# Fitting an antibody to a charged helix and loop of a Ground-like domain

How do you grip a surface that mixes grease with charges of both signs? This site on a Ground-like domain-containing protein from Spirurina poses that problem. A helix displays isoleucines among acidic residues and a lysine, while the adjoining loop is largely polar. Burying hydrocarbon is usually favorable, but a charged group stripped of water needs a new partner.

The target sequence was: MRRPVVSATPASTTSTQTARKARGAVTISENKCNSIILEDLLTKNINETDPVASKRAIHKAAQEQVNDAVIDIICSDAGFTYIVSTSEYCEAQKEKVICFIYKKP

The starting antibody Fv was: VH: QVQLQQSGDDLVKPGASVKLSCKASGYTFTDYAIDWIKQRPGQGLEWIGRIFTRSESTYYNEIFKGKATLTVDISSSTAYIQLSSLSSEDSAVYFCARPTQTPYNFDYWGQGTSVTVSS VL: DIQMTQSPASLSASVGETVTITCRTSGDIFNNLAWYQQKQGKSPQLLVYNADNLADGVPSRFSGSGSVTQYTLKISSLQPEDFGNYYCQHTYNKPYTFGGGTKVEIK

Predicted structure:
């Protein structure tokens, strides 16, 4: 049985020569998503200055809107990489804060 | 039967604004986003943006910020695009489309609304 | 932004021929690629998603392939209803850009 795998590689600095924010940590978001519901949750609930508040707001909203699965959430303003096995996921960014949410298998 | 029915074509003057509609039927409106796509005559397709019908949050392609405004009326299952400060570059067919839940594809499109900007 | 380069811009073919359309991306899109058909005066219709999956109701003479930055739509044994415009699109990250299109005309 094959499991879907989602991974993110830190974006090459050569791929973002335009007006992206480059304050503090060097983080390049790809906005990798395959779920409208998860994208909506992130887009609505990310706090652009506070990754901890973002994580908590997203988790609270997910309890109402994604009650058919257990979800994990990672938010950071310092960048991160990941490999997860999932069929439903989303990564989004507001300003410095990047969040990644996925449904656990 | 999923259907996206768009409003009729418009002929408008430069500098005016226009608001186009896209009425959804045959599915639960708040379960899907609505995207808008522009097609100028004889040219390809440009993605304008997305509106999440449940939260009403929006995401715009940068080149359409300030030009396009996306809204919804959940009670009537209708999405809208407003185009401001019209110029000849805005003459195009505007489509609404529904992205699938996963993976993202546009499985249903409206029939398109033609906007012609003329003086 | 991921740029999509579609080729050829146009082609002429007879009914029964096989044609191939290509789409190149400026970066890896990890198979997040769709193909659409648009007949004149109509809205686009989904043919292929995730590079190689046929959408429901699409005839098996259509097939998609490719990976990383190069993707192909193949139409085997062209039928009269296959003439029109074809577009690739990626949905890897925003903005979701389209290829420039390929016009398939009857010879």

Measured data played no part here; all structures and effects were predicted. Numbering runs sequentially along each chain, without an antibody numbering scheme, and binder residues are labeled heavy or light.

In the starting model, heavy F52 lay across target I36, E39, D40 and T43, while heavy Y104 sat where the loop meets the helix. Heavy R50 and light K94 formed salt bridges with target E39. A script chose each round's mutations and applied them to the best design so far, called the parent sequence.

## Round 1: heavy S57L and light Y96H

The way I read the prediction, heavy S57L with light Y96H was a large loss for binding. Heavy S57, in CDR-H2, had only grazed target T43 and K44, and light Y96, in CDR-L3, had just reached target E39. The variant could not be placed reliably on the target. Such faint contacts did not explain so large a drop, and neither mutation was kept.

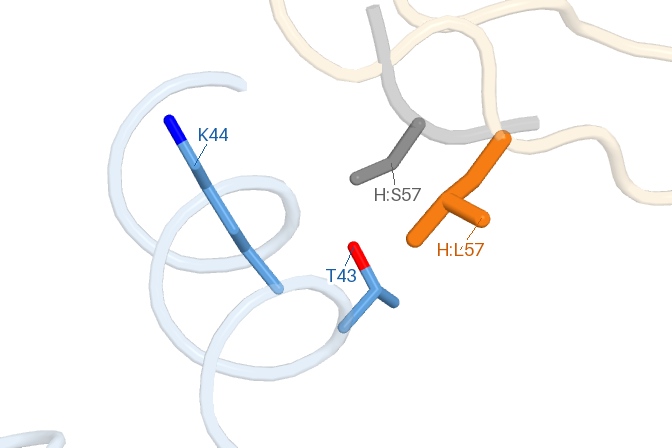
Heavy S57L beside target T43 and K44, with the old side chain in gray, the new one in orange and target residues in blue. Dashes in these pictures mark polar contacts in a single prediction; the description keeps to bonds found in a majority of the models.

## Round 2: light F30R

Light F30R, compared with the parent sequence, was predicted to enhance affinity. The phenylalanine in CDR-L1 had made no consistent contact, whereas the arginine rested against target E30. The pose shifted, and light N32 gained a hydrogen bond to target N31. A long, positive side chain plausibly suited the acidic glutamate, although no salt bridge appeared. This variant became the parent sequence.

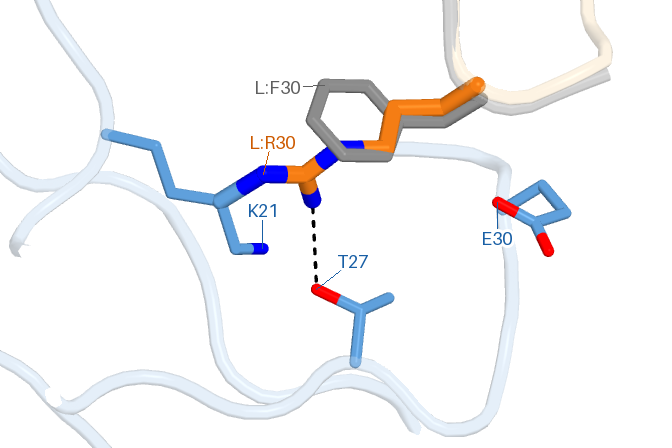
Light F30R near target K21, T27 and E30, with the old binder laid onto the new pose.

## Round 3: heavy S57G and light Y96M

Due to heavy S57G and light Y96M, the modelled interaction was undermined. Heavy S57 had been leaning on target K44, and light Y96 had brushed target E39. Neither replacement held a lasting contact, though heavy Y59 picked up target T43. Glycine may have loosened the loop, or the aromatic ring may have been missed. The parent sequence stayed as it was.

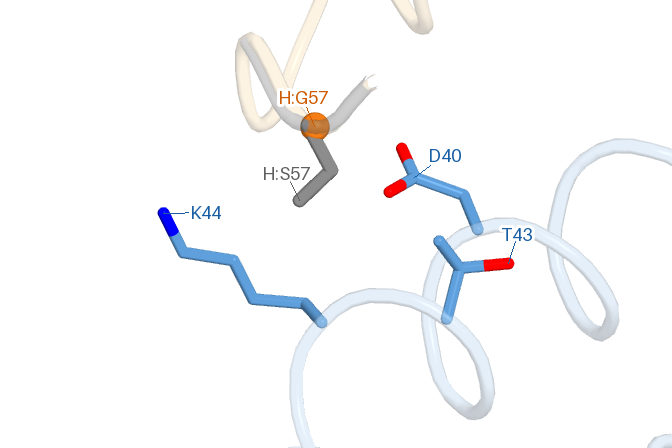
Heavy S57G with target D40, T43 and K44.

## Round 4: heavy Y104R

As I see it, heavy Y104R was a major loss for predicted binding. This CDR-H3 tyrosine had nestled against target C33, I36 and E39, with a hydrogen bond to that glutamate. Arginine left no trustworthy pose and was dropped. A positive charge might look attractive here, but target E39 had positive partners from the start, and arginine probably could not replace the ring's fit against the nonpolar surface.

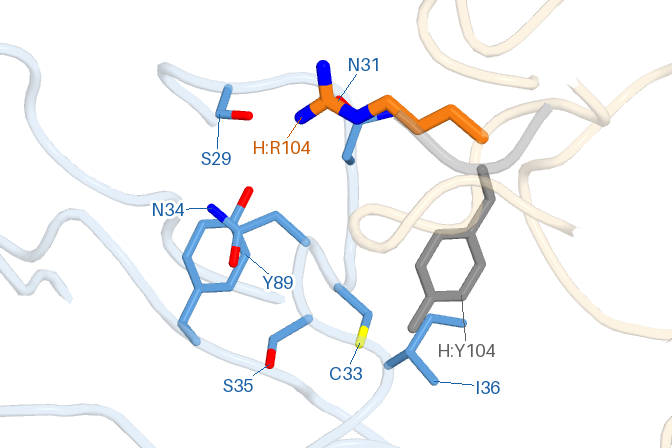
Heavy Y104R laid onto the earlier pose, near target C33, N34, S35 and I36.

## Round 5: heavy F52M

Relative to the parent sequence, heavy F52M was predicted to reduce affinity sharply. The CDR-H2 phenylalanine had covered target I36, E39, D40 and T43, and with methionine no convincing complex emerged. Since both residues are hydrophobic, the helix seemed to need a broad, rigid ring as well as grease. Phenylalanine stayed.

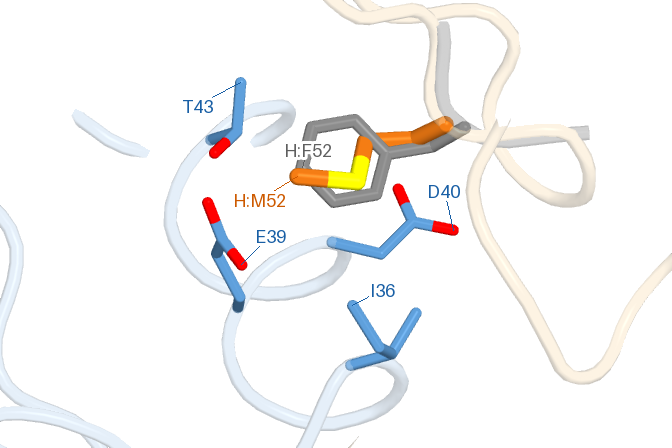
Heavy F52M laid onto the earlier pose, with target I36, E39, D40 and T43.

## Round 6: heavy R54Y and heavy S57A

With heavy R54Y and S57A, the computed interaction was reinforced. In CDR-H2, heavy R54 had only skimmed target I37 and D40, while the new tyrosine settled against target Q65. Heavy A57 kept serine's contact with target K44 and added T43, and heavy S55 gained a backbone hydrogen bond to target K44.

The ring and the small methyl group may together have seated this loop more snugly, but the round could not divide the credit. Both mutations entered the parent sequence.

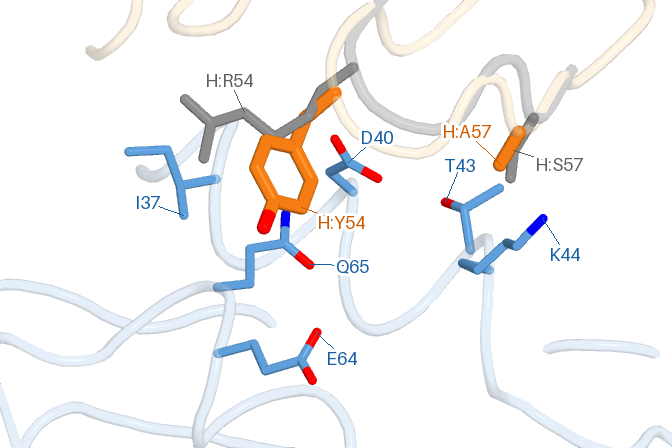
Heavy S57A and R54Y with target I37, D40, T43, K44 and Q65.

## Round 7: heavy Y54R and light R30F

To my eye, the double reversion of heavy Y54R and light R30F was a predicted loss for binding. Heavy position 54 traded target Q65 for glancing contact with target I37 and D40. Light R30 had touched target E30 while sitting near the like charge of target R23; phenylalanine instead lay along target I28, S29 and E30.

Light Y92 gained a hydrogen bond to the backbone of target S29, and light N93 met target K32, but light N32 lost target N31. The new contacts apparently did not repay what was given up, and the parent sequence stood.

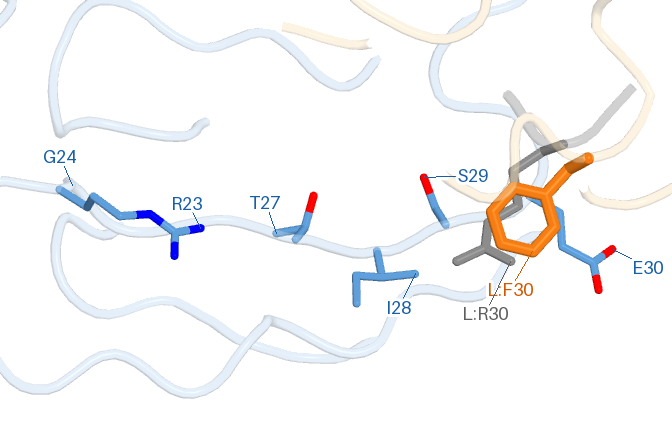
Light R30F with target R23, I28, S29 and E30.

## Round 8: heavy T102V and heavy Y104W

Heavy T102V and Y104W, set against the parent sequence, were predicted to preserve affinity. Valine touched target N34 as threonine had. Tryptophan retained the contacts with target C33, I36 and E39, but exchanged tyrosine's hydrogen bonds to target E39 and the S35 and I36 backbone for bonding to the C33 backbone. Beside round 4, this suggested that an aromatic face mattered more than any particular hydrogen bond. Neither mutation was carried forward.

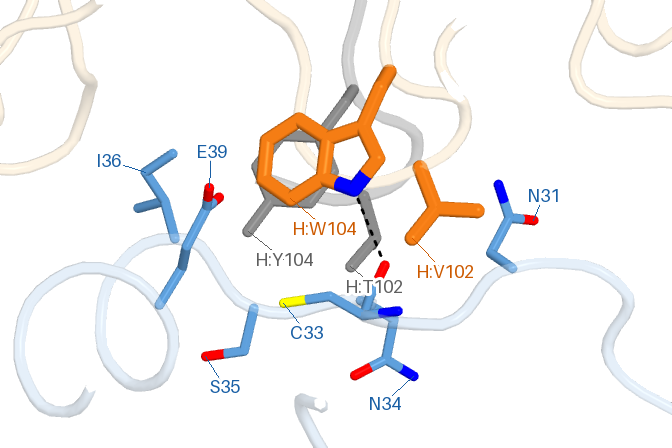
Heavy Y104W and T102V with target C33, N34, S35, I36 and E39.

## Round 9: heavy F52I and heavy A57G

Due to heavy F52I and A57G, the predicted interaction was severely undermined. Heavy F52 had spanned the target helix from I36 to T43, with heavy A57 continuing onto target T43 and K44. The variant had no dependable pose and was discarded. Branched isoleucine probably made a poor substitute for the flat ring, though glycine's flexibility could have contributed.

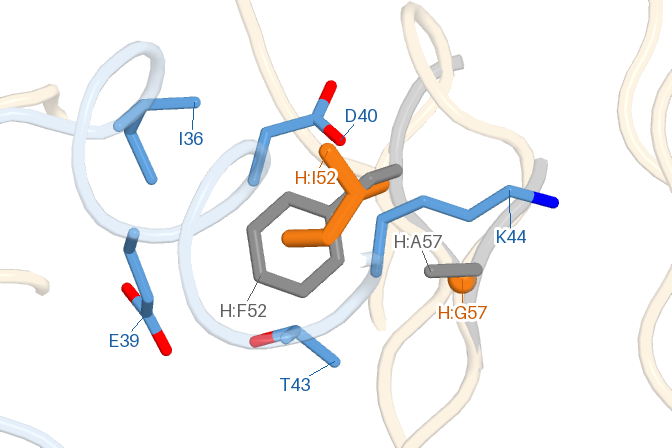
Heavy F52I and A57G laid onto the earlier pose, with target I36, E39, D40, T43 and K44.

## Round 10: heavy Y54R and light Y92W

The way I see it, heavy Y54R with light Y92W was a non-event for predicted binding. Heavy position 54 moved from target Q65 to I37. In CDR-L3, tryptophan lay against target K32 just as tyrosine had, and light N93 gained a hydrogen bond to that lysine. Either heavy Y54 contributed little, or the light-chain change offset its removal. The parent sequence was retained.

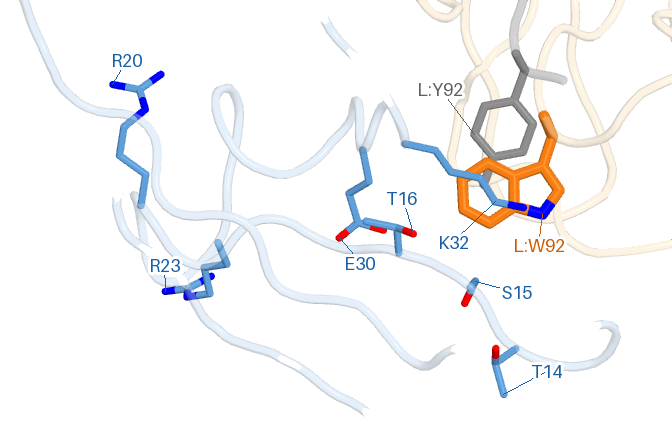
Light Y92W with target R20, R23, E30 and K32.

## Round 11: heavy A57L and light Y96K

Compared with the parent sequence, heavy A57L with light Y96K was expected to reduce affinity greatly. The alanine had fitted against target T43 and K44, while the tyrosine had only marginal contact with target E39. No binding arrangement could be assigned with confidence, and the pair was rejected. As in round 1, leucine may have crowded the helix, or light Y96 may have been supporting the antibody's own loops.

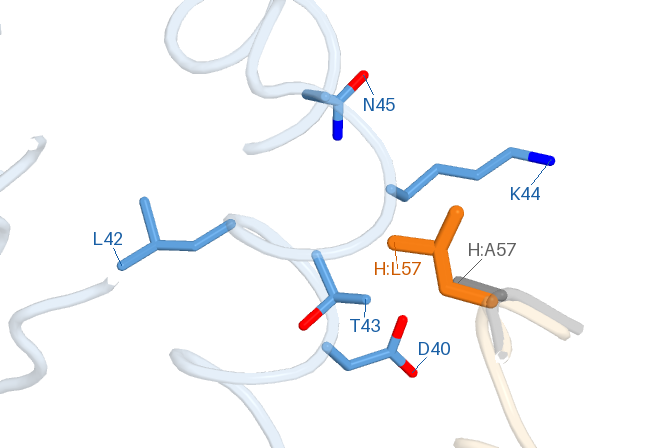
Heavy A57L laid onto the earlier pose, near target D40, T43 and K44.

## Round 12: heavy Y54W and light R30L

Owing to heavy Y54W and light R30L, the modelled interaction was badly weakened. The original residues had met target Q65 and E30, respectively, and the variant's placement was too uncertain to show what replaced those contacts. Leucine removed a positive charge beside an acid, and tryptophan added bulk. Either could have been costly, and neither was kept.

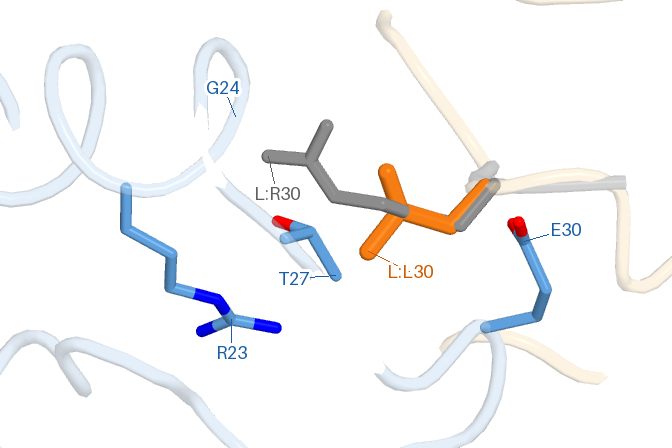
Light R30L laid onto the earlier pose, with target R23, G24, T27 and E30.

## Round 13: heavy P99I

On my reading, heavy P99I made no real difference to predicted binding. Isoleucine touched target I36, as the CDR-H3 proline had. Heavy Q101 gained contact with target S35 and a hydrogen bond to the backbone of target I36, while heavy Y104 reached target N34. The added contacts brought no clear benefit, so the parent sequence kept its proline.

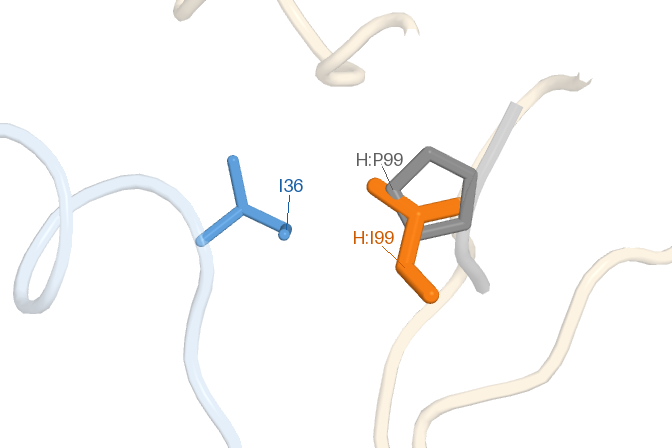
Heavy P99I beside target I36.

## Round 14: heavy P99I and light N93D

Heavy P99I with light N93D was predicted to enhance affinity over the parent sequence. The heavy-chain contacts changed just as in round 13. In CDR-L3, light N93 had scarcely reached target K32, but aspartate formed a salt bridge with it.

Because heavy P99I alone had been neutral, the gain most likely came from light N93D, at least alongside that isoleucine. Aspartate is about the size of asparagine, so it could supply a complementary charge without needing more room. Both mutations were carried forward.

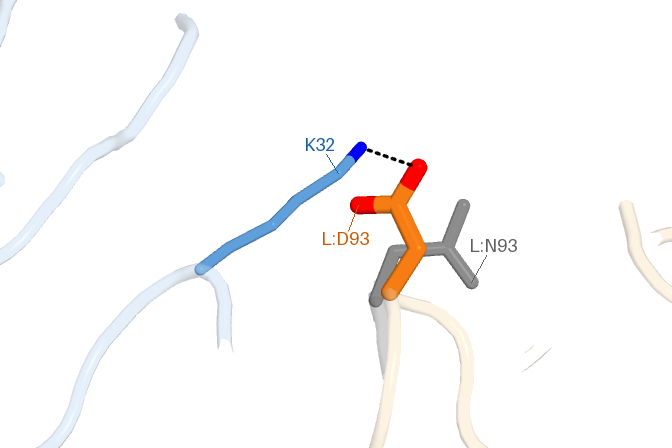
Light N93D beside target K32.

## Round 15: heavy F52N and light N31R

Due to heavy F52N and light N31R, the computed interaction was deeply undermined. Light N31, in CDR-L1, had no stable contact, whereas heavy F52 had covered target I36, E39, D40 and T43. The variant yielded no credible pose and was set aside. Swapping the ring for a small polar amide seemed the likelier cause, given round 5, though the arginine was never tested alone.

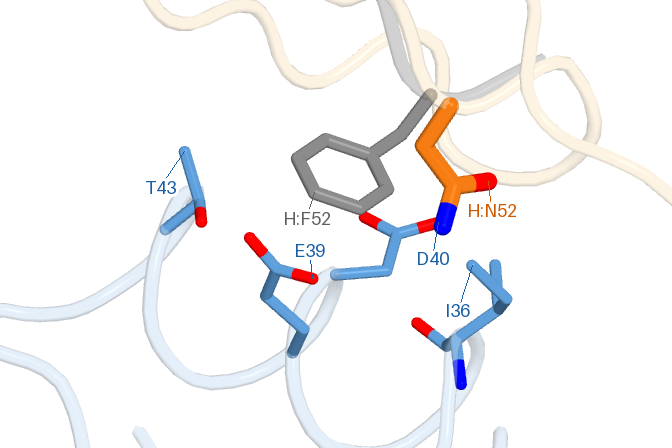
Heavy F52N laid onto the earlier pose, with target I36, E39, D40 and T43.

## The final design

The best design came from round 14 and was predicted to bind far better than the start, with a confidently modelled interface. It carried heavy R54Y, S57A and P99I, plus light F30R and N93D.

Its sequence was: VH: QVQLQQSGDDLVKPGASVKLSCKASGYTFTDYAIDWIKQRPGQGLEWIGRIFTYSEATYYNEIFKGKATLTVDISSSTAYIQLSSLSSEDSAVYFCARITQTPYNFDYWGQGTSVTVSS VL: DIQMTQSPASLSASVGETVTITCRTSGDIRNNLAWYQQKQGKSPQLLVYNADNLADGVPSRFSGSGSVTQYTLKISSLQPEDFGNYYCQHTYDKPYTFGGGTKVEIK

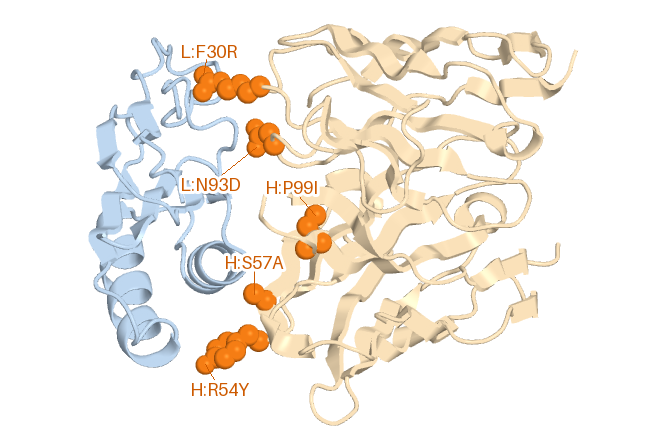
The final complex, with the target in pale blue, the binder in pale orange and side chains that differ from the start as orange spheres.

## What this target wants from a binder

The predictions favored aromatic rings over target I36 and E39: phenylalanine at heavy 52 and tyrosine at heavy 104, where tryptophan was tolerated alongside heavy T102V. Around those rings, the final model paired heavy R50 and light K94 with target E39, and heavy S55 with target D40 and K44, although those binder positions were never varied.

Along the target loop, the predictions favored complementary charges, with arginine at light 30 beside target E30 and aspartate at light 93 against target K32. Alanine at heavy 57 and tyrosine at heavy 54 helped as a pair, while heavy 99 accepted either proline or isoleucine.

The clearest predicted thing to avoid was a nonaromatic residue at heavy 52 or 104. Designs also fared worse with leucine or glycine at heavy 57, tryptophan at heavy 54, or replacements for light R30 or Y96, though each of those warnings came from paired mutations.